Designing a minibinder for a DsrH family protein

The target is a DsrH family protein from Methanothrix. Its site combines a helical surface, partly nonpolar and partly charged, with a neighbouring strand near the end of the chain. The binder has 66 residues and meets this site with two helices.

Target sequence: MGPVVFLVDSPPYSYERAFGALNAAAVCLPIGSAVALYADGVYLALADQRGHLAGLLYAYPEIDVFAHEPSMAERGLLSCDLLDRVEMLDDLEFVERIKSFRAMVVM

Starting binder sequence: PSEKEEEENKKVIELAKKLLRKEIKKLEKELEKLEKEGDPSDRYKIKQIKVTIKWFKKAIRQLERQ

Folding the sequences together gives this model.
């Protein structure tokens, strides 16, 4: 049985969406959950951007977090200090990972 | 995807909605209590609860469409 993935991909109000996504993933941990970072959502992979959101990630180590590497590259983020637990995936890996979940929610 | 996998997908979706709805109910009760008390020190907590409920409802709407 596969988990639920919450996709974070939109720029406006990015902190509210990310906050909502992380909390939704935490609530869905009993069935399995993950957070996917795409487009502007990849800024969440930065180690030193938002202590509150990083705190949520520390609180829930069971949440899988993965990011779209081309989105990171386009934004110049691959040279930045990144959160240890975020898995970087190329285009094909990212799509295949998303397809492996039983449900997807675009936050 | 097979028909059996489709049924398991639907089970996951229904469970996710159930978990989210249950948490919304808890948050709405907490929000009601905090707003009734009116303590200014709770302002950020109230905002966080409202944001959480907003995005949980959006997540539920998307799950209903699947």
């Amino acid at each position: 049985m596969g988990p639920v993935v919450f996709l974070v991909d939109s720029p406006p109000y990015s902190y509210e969406r990310a906050f909502g996504a992380l909390n939704a993933a935490a609530v869905c941990l009993p069935i399995g959950s993950a957070v996917a970072l795409y487009a502007d959502g990849v800024y969440l992979a930065l180690a030193d951007q938002r202590g509150h959101l990083a705190g949520l990630l520390y609180a829930y180590p069971e949440i899988d977090v993965f990011a779209h590497e081309p989105s990171m590259a386009e934004r110049g983020l691959l040279s930045c200090d990144l959160l240890d637990r975020v898995e970087m995936l190329d285009d094909l890996e990212f799509v295949e990972r998303i397809k492996s979940f039983r449900a997807m929610v675009v936050m | 995807p097979s028909e059996k996998e489709e049924e398991e997908n639907k089970k996951v979706i229904e469970l996710a909605k159930k978990l989210l709805r249950k948490e919304i109910k808890k948050l709405e009760k907490e929000l009601e209590k905090l707003e009734k008390e009116g303590d200014p020190s709770d302002r950020y907590k109230i905002k966080q609860i409202k944001v959480t409920i907003k995005w949980f409802k959006k997540a539920i709407r998307q799950l209903e469409r699947q």

Every structure and binding outcome here comes from computation rather than measurement. Each round mutates the best design so far, and its mutations carry forward only if predicted binding improves.

What is the expected outcome of changing the binder's valine 12 to leucine? Binding is likely much weaker than at the start. On the first helix, Val12 rests against target Arg102, whereas leucine meets target Pro3. Binder Leu63 and Gln66 gain contacts, but Gln66 loses its hydrogen bond to the backbone of target Met104. The longer side chain may shift how the binder sits.

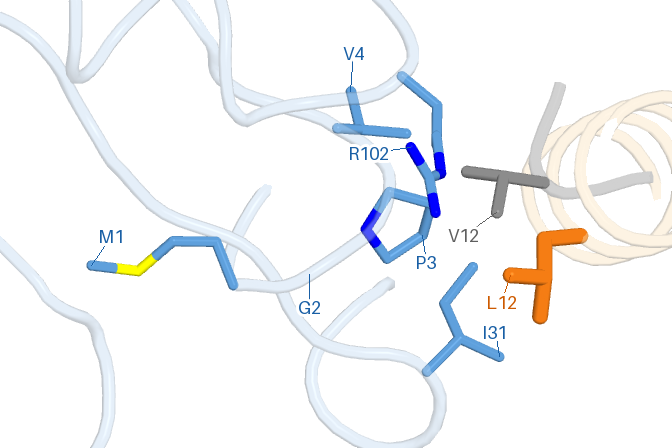
Valine 12 to leucine, with the old side chain gray, the new one orange, and target residues including Pro3 and Arg102 blue. Dashes in these pictures mark polar contacts in a single prediction; the text goes by what most predictions agree on, which may be fewer bonds.

Can a variant changing leucine 20 to tryptophan out-bind the starting design? No, it is predicted to fall far short. Leu20, on the first helix, nestles against target Ala24, Val27 and Cys28. Tryptophan keeps these, reaches target Phe6 and hydrogen-bonds to the Ala24 backbone. Despite the added contacts, its large ring may be too bulky here.

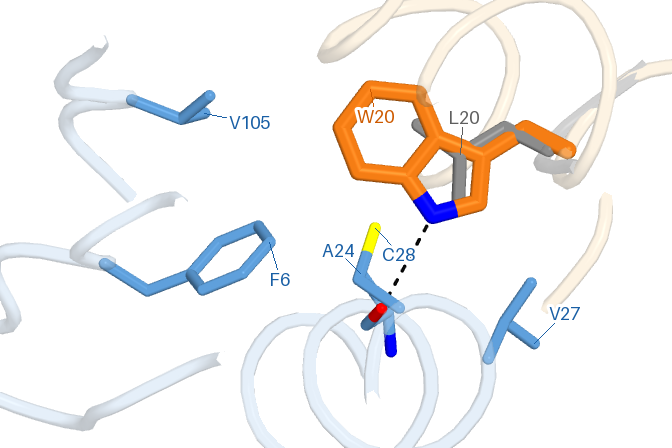
Leucine 20 to tryptophan, beside target Phe6, Ala24, Val27 and Cys28.

How does binding change with glutamate 5 to glutamine, phenylalanine 56 to methionine and leucine 63 to glutamate? Modelled binding erodes sharply. Position 5 still only grazes target Arg102, and on the second helix Met56 keeps phenylalanine's contacts with target Asn23, Ala24 and Val27. Glu63 gives up leucine's contact with target Val105, and binder Gln62 loses its packing on that strand. A charge facing nonpolar surface is a plausible cause, though no mutation is tested alone.

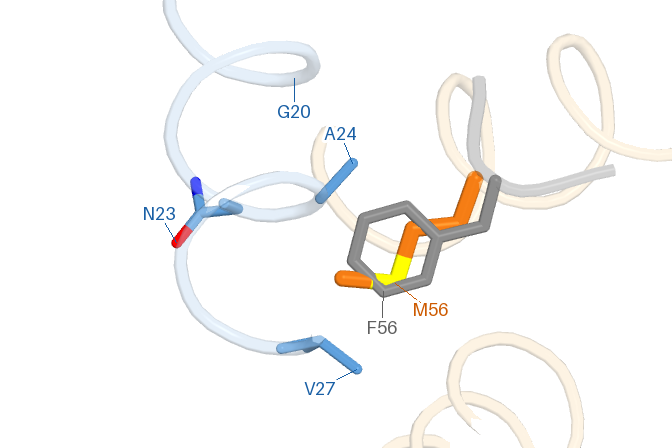
Phenylalanine 56 to methionine, near target Asn23, Ala24 and Val27.

Is binding diminished by leucine 15 to alanine, lysine 47 to tyrosine and tryptophan 55 to glutamate? No, it is predicted to be enhanced, and all three mutations carry forward. Ala15, on the first helix, still touches target Ile31. On the second, Tyr47 hydrogen-bonds to target Glu16, where lysine has no lasting partner. Glu55 loses tryptophan's packing against target Glu16 and Met107 but stays against Gly20 and Arg17, whose positive charge may suit it. Binder Tyr44 and Gln48 also gain contact with target His52. The credit belongs to the set.

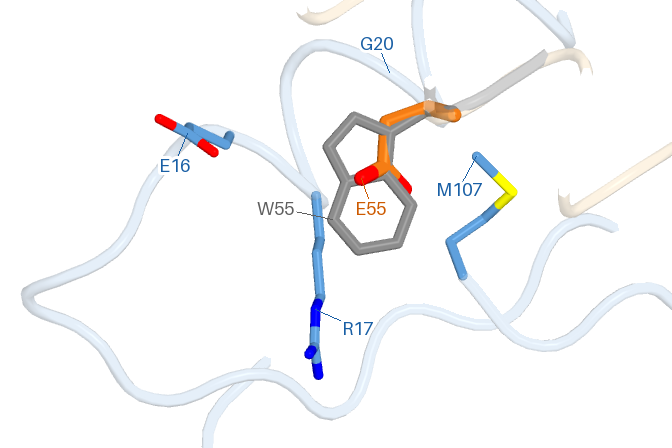
Tryptophan 55 to glutamate, with target Glu16, Arg17, Gly20 and Met107.

Does valine 12 to threonine tighten or loosen the modelled complex? It tightens it, and Thr12 joins the best design so far. Threonine keeps valine's contacts with target Gly2 and Arg102, adds Met1 and hydrogen-bonds to the Gly2 backbone. It offers a hydroxyl in nearly the same shape, which probably explains why it fares better than leucine, even though binder Asn9 loses a hydrogen bond to Arg102.

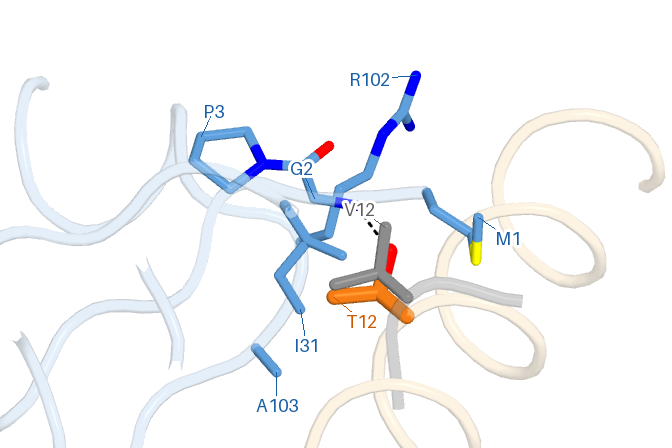
Valine 12 to threonine, near target Met1, Gly2 and Arg102.

Does leucine 20 to phenylalanine help or hurt? It hurts predicted binding. Like tryptophan, phenylalanine keeps leucine's contacts and adds target Phe6, while binder Glu55 loses contact with target Arg17. Both rings do worse than leucine, suggesting that space here is limited.

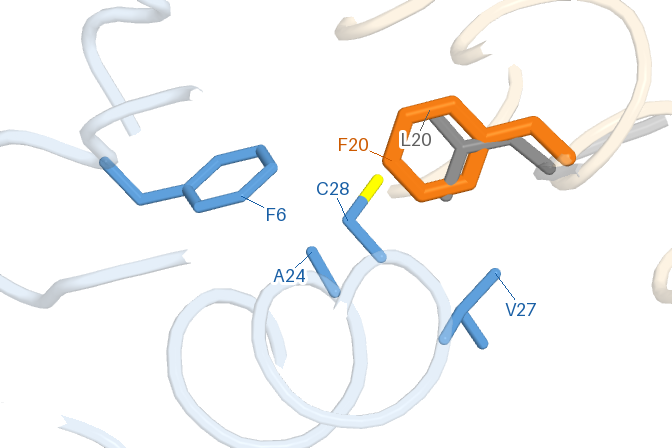
Leucine 20 to phenylalanine, beside target Phe6, Ala24, Val27 and Cys28.

What should we expect from leucine 19 to alanine? Binding is likely impaired relative to the best design so far. Leu19, on the first helix, covers target Cys28 and Ile31, while alanine only skims Val27 and Ile31. The lost nonpolar packing seems to outweigh a new hydrogen bond between binder Tyr44 and target Tyr15.

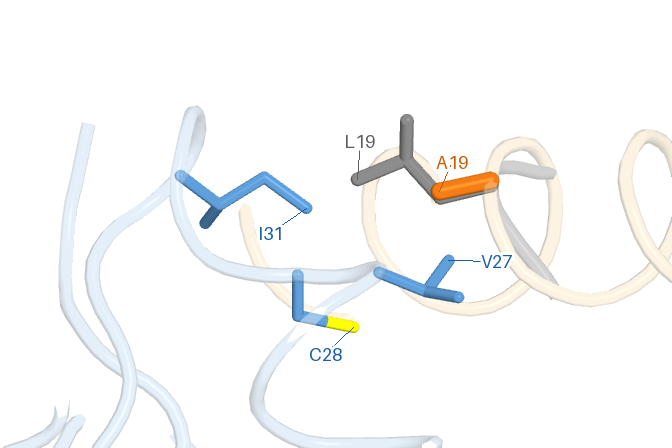
Leucine 19 to alanine, with target Val27, Cys28 and Ile31.

Can a variant changing glutamate 23 to lysine out-bind the best design so far? No, the prediction is a tie. Either side chain leans from the first helix onto target Val27, so the contact probably uses the carbon stem, whatever the charge at the tip.

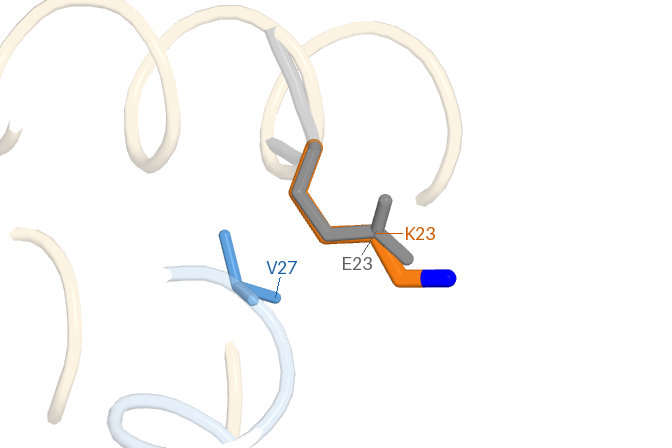
Glutamate 23 to lysine, beside target Val27.

How does glutamate 5 to aspartate change binding? It leaves computed binding as it is. Early in the first helix, Asp5 forms a salt bridge with target Arg102, which glutamate scarcely reaches. Water competes for charged groups, which may be why the bridge brings no clear gain.

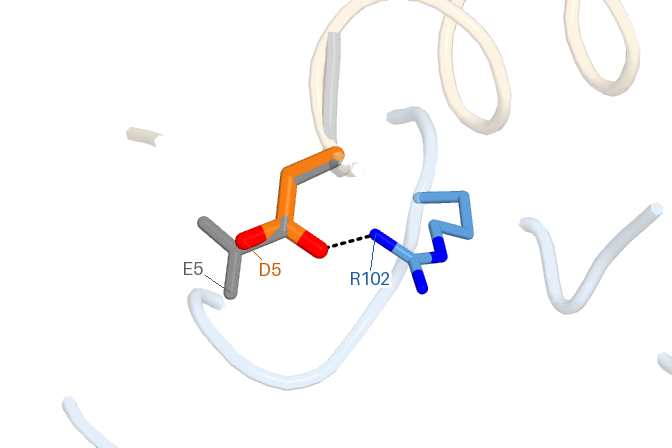
Glutamate 5 to aspartate, beside target Arg102.

Is binding diminished by tyrosine 47 to arginine, valine 51 to isoleucine and glutamate 55 to aspartate? Yes, in the prediction it is. All three lie on the second helix. Arg47 replaces the hydrogen bond to target Glu16 with a salt bridge, Ile51 touches Glu16 as valine does, and Asp55 keeps target Gly20 but loses Arg17. Binder Tyr44 and Gln48 also lose interactions with target His52. This round alone cannot apportion the blame.

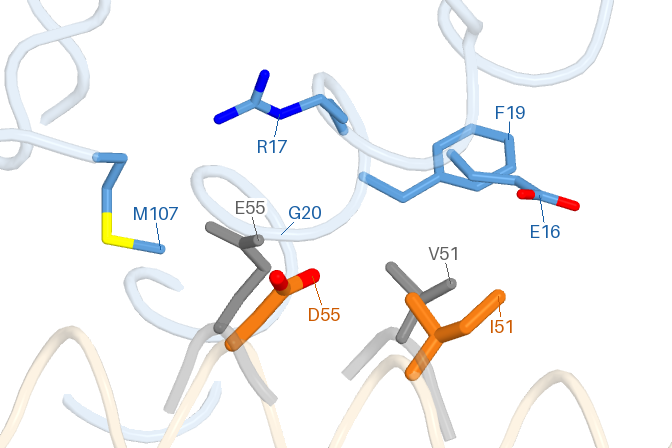
Glutamate 55 to aspartate and valine 51 to isoleucine, near target Glu16, Arg17, Phe19 and Gly20.

Does tyrosine 44 to glutamate tighten or loosen the complex? Neither, as modelled binding is about the same. Tyr44, early in the second helix, lies against target His52, and glutamate only brushes it. That ring contact appears dispensable.

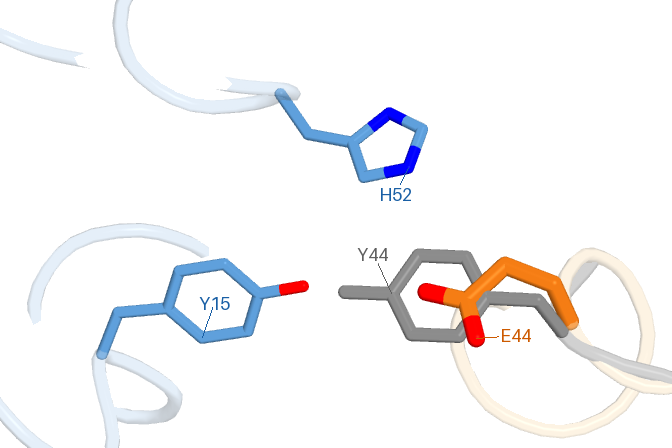
Tyrosine 44 to glutamate, with target Tyr15 and His52.

Does glutamine 48 to leucine help or hurt? It is predicted to do neither. Gln48, on the second helix, touches target Phe19 and His52 and hydrogen-bonds to the latter. Leucine keeps both neighbours and exchanges the bond for contact with target Tyr15, apparently an even trade.

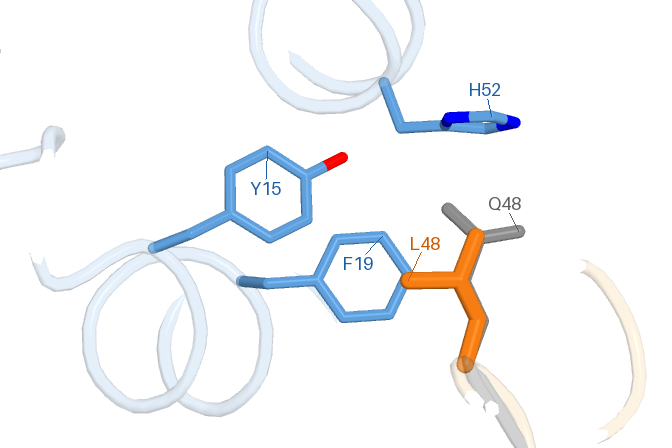
Glutamine 48 to leucine, among target Tyr15, Phe19 and His52.

What is the expected outcome of isoleucine 13 to serine, tyrosine 44 to tryptophan and alanine 59 to glutamate? Binding is likely to be greatly impaired. Position 13 remains at the fringe of target Ala103, while Trp44 and binder Gln48 lose target His52. On the second helix, Glu59 presses against target Val105 and Met107, which alanine hardly reaches. Burying a charge there could be costly, but the other mutations may contribute.

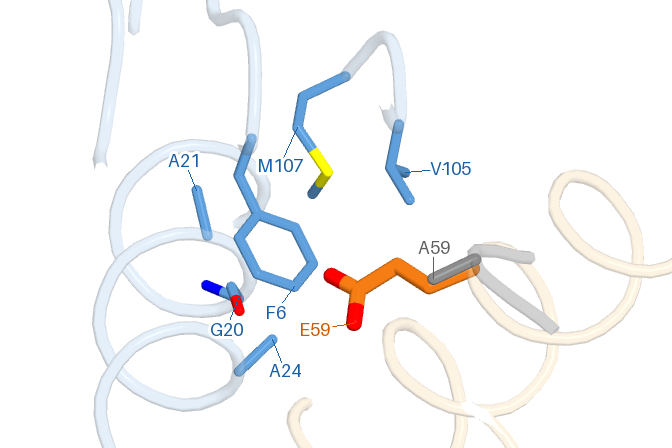
Alanine 59 to glutamate, with target residues including Ala24, Val105 and Met107.

Can a variant changing only glutamate 55 to aspartate out-bind the best design so far? No, its computed binding falls short. Aspartate escapes the nearby like charge of target Glu16 and keeps Gly20, but loses Arg17. Binder Tyr47 also loses its hydrogen bond to Glu16. Since the charge is unchanged, glutamate's extra reach seems to matter.

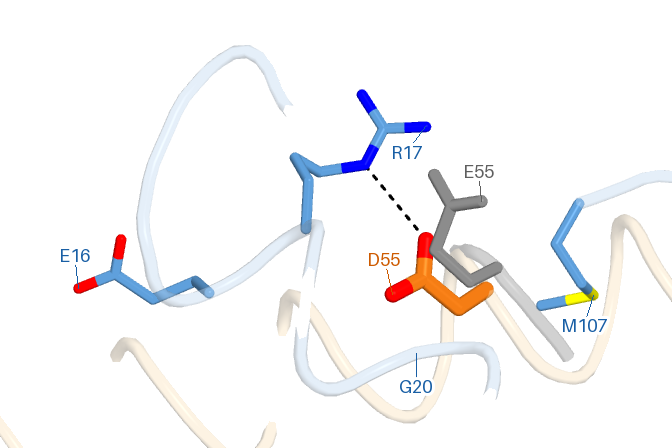
Glutamate 55 to aspartate, near target Glu16, Arg17 and Gly20.

How does binding respond to lysine 11 to arginine, phenylalanine 56 to threonine and leucine 63 to phenylalanine? Predicted binding erodes. Position 11, on the first helix, only grazes target Met1 either way. Phe63 keeps target Val105 and adds Val4, Phe6 and Ala103, but Thr56 loses target Asn23, Ala24 and Val27. Uncovering that helical patch may cost more than the new ring recovers, though the effects are not separated.

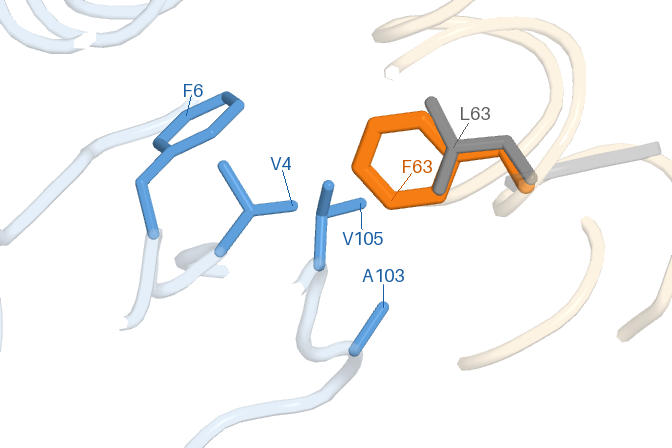
Leucine 63 to phenylalanine, among target Val4, Phe6, Ala103 and Val105.

Is binding diminished by alanine 15 to methionine, glutamate 23 to methionine and tyrosine 47 to histidine? Yes, it is expected to be weaker. Met15 retains contact with target Met1 and Ile31, and Met23 with target Val27. The shorter His47 loses the hydrogen bond to target Glu16, a possible explanation that does not rule out either methionine.

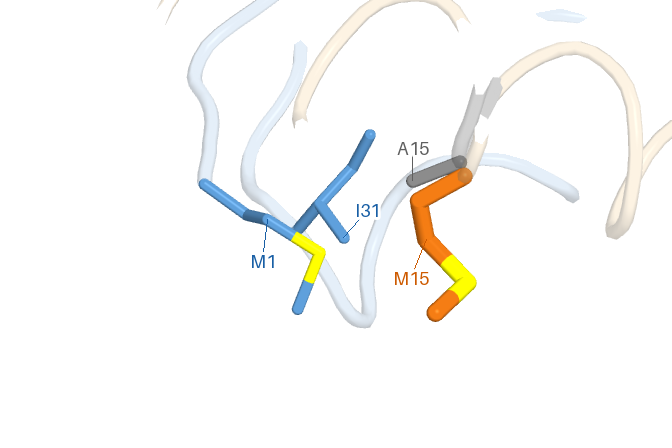
Alanine 15 to methionine, beside target Met1 and Ile31.

Does glutamate 6 to arginine tighten or loosen the complex? Neither, as the modelled complex holds about as well as before. Neither side chain at this first-helix position makes lasting contact with the target, which probably explains the tolerance.

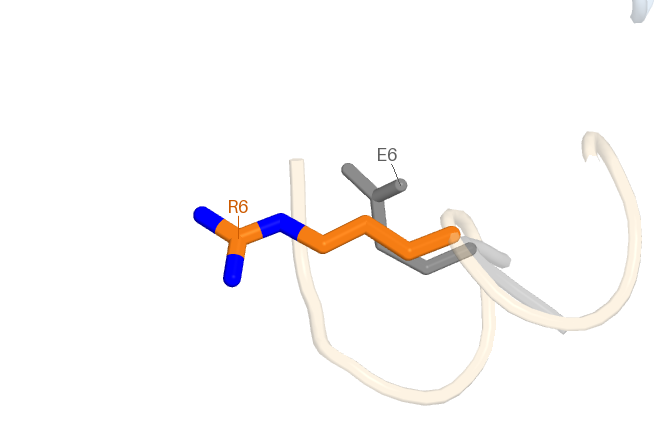
Glutamate 6 to arginine, with no target residue near enough to be drawn.

Do tyrosine 44 to glutamate, glutamate 55 to aspartate and glutamine 66 to tyrosine help or hurt? Together they hurt predicted binding badly. Glu44 loses target His52, and Asp55 loses target Arg17 while gaining Met107. At the binder's tail, Tyr66 keeps the hydrogen bond to the target's Met104 backbone and adds contacts with Arg102 and Ala103. Meanwhile binder Glu8 and Thr12 lose Arg102, and Ala15 loses target Ile31. Alone, the first mutation is neutral and the second less damaging, so the deeper fall may reflect tyrosine displacing the first helix, or the combination itself.

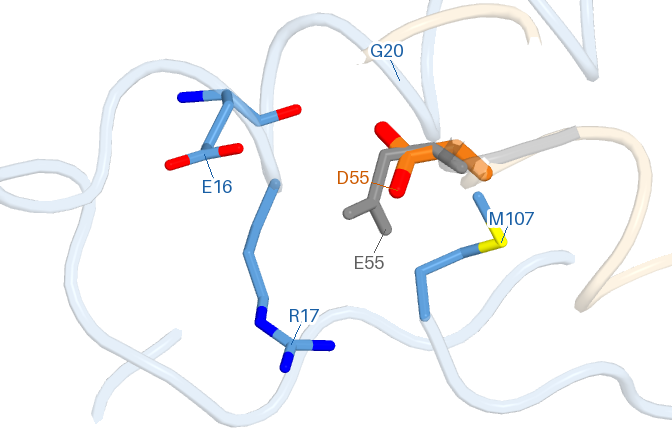
Glutamate 55 to aspartate, with target Glu16, Arg17, Gly20 and Met107.

The best design overall carries valine 12 to threonine, leucine 15 to alanine, lysine 47 to tyrosine and tryptophan 55 to glutamate. It is predicted to bind far better than the start, and its interface is modelled with confidence.

Final binder sequence: PSEKEEEENKKTIEAAKKLLRKEIKKLEKELEKLEKEGDPSDRYKIYQIKVTIKEFKKAIRQLERQ

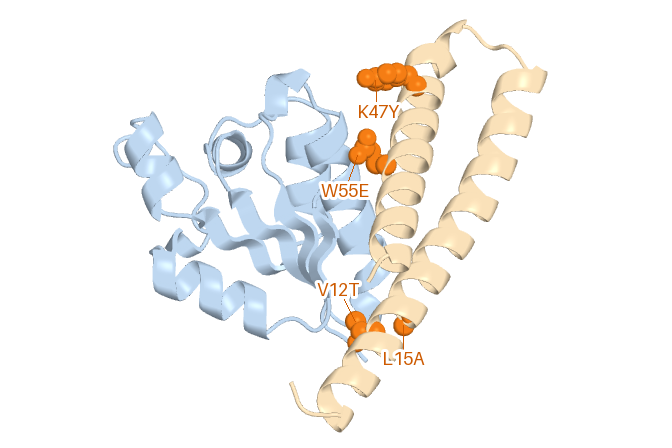
The final complex, with the target pale blue, the binder pale orange and side chains that differ from the start as orange spheres.

On the binder's first helix, the predictions favor a compact threonine at 12 to hydrogen-bond to the target's Gly2 backbone, and leucines at 19 and 20 to cover target Ala24, Val27, Cys28 and Ile31. On the second, they favor glutamate over aspartate at 55, beside target Arg17. With less certainty, because the evidence comes from grouped mutations, they favor Tyr47 bonding to target Glu16, Phe56 on the helical patch, and a small Ala59 and nonpolar Leu63 near target Val105. Binder Gln62 and Gln66 complete the modelled interface with hydrogen bonds to the target strand's backbone.

Binder positions 5, 6, 23, 44 and 48 tolerate the single mutations tried. The predictions argue against leucine at 12, alanine at 19, aromatic rings at 20 and, tentatively, negative charges at 59 and 63. On this target, they favor side chains sized to their place over those that merely add contacts.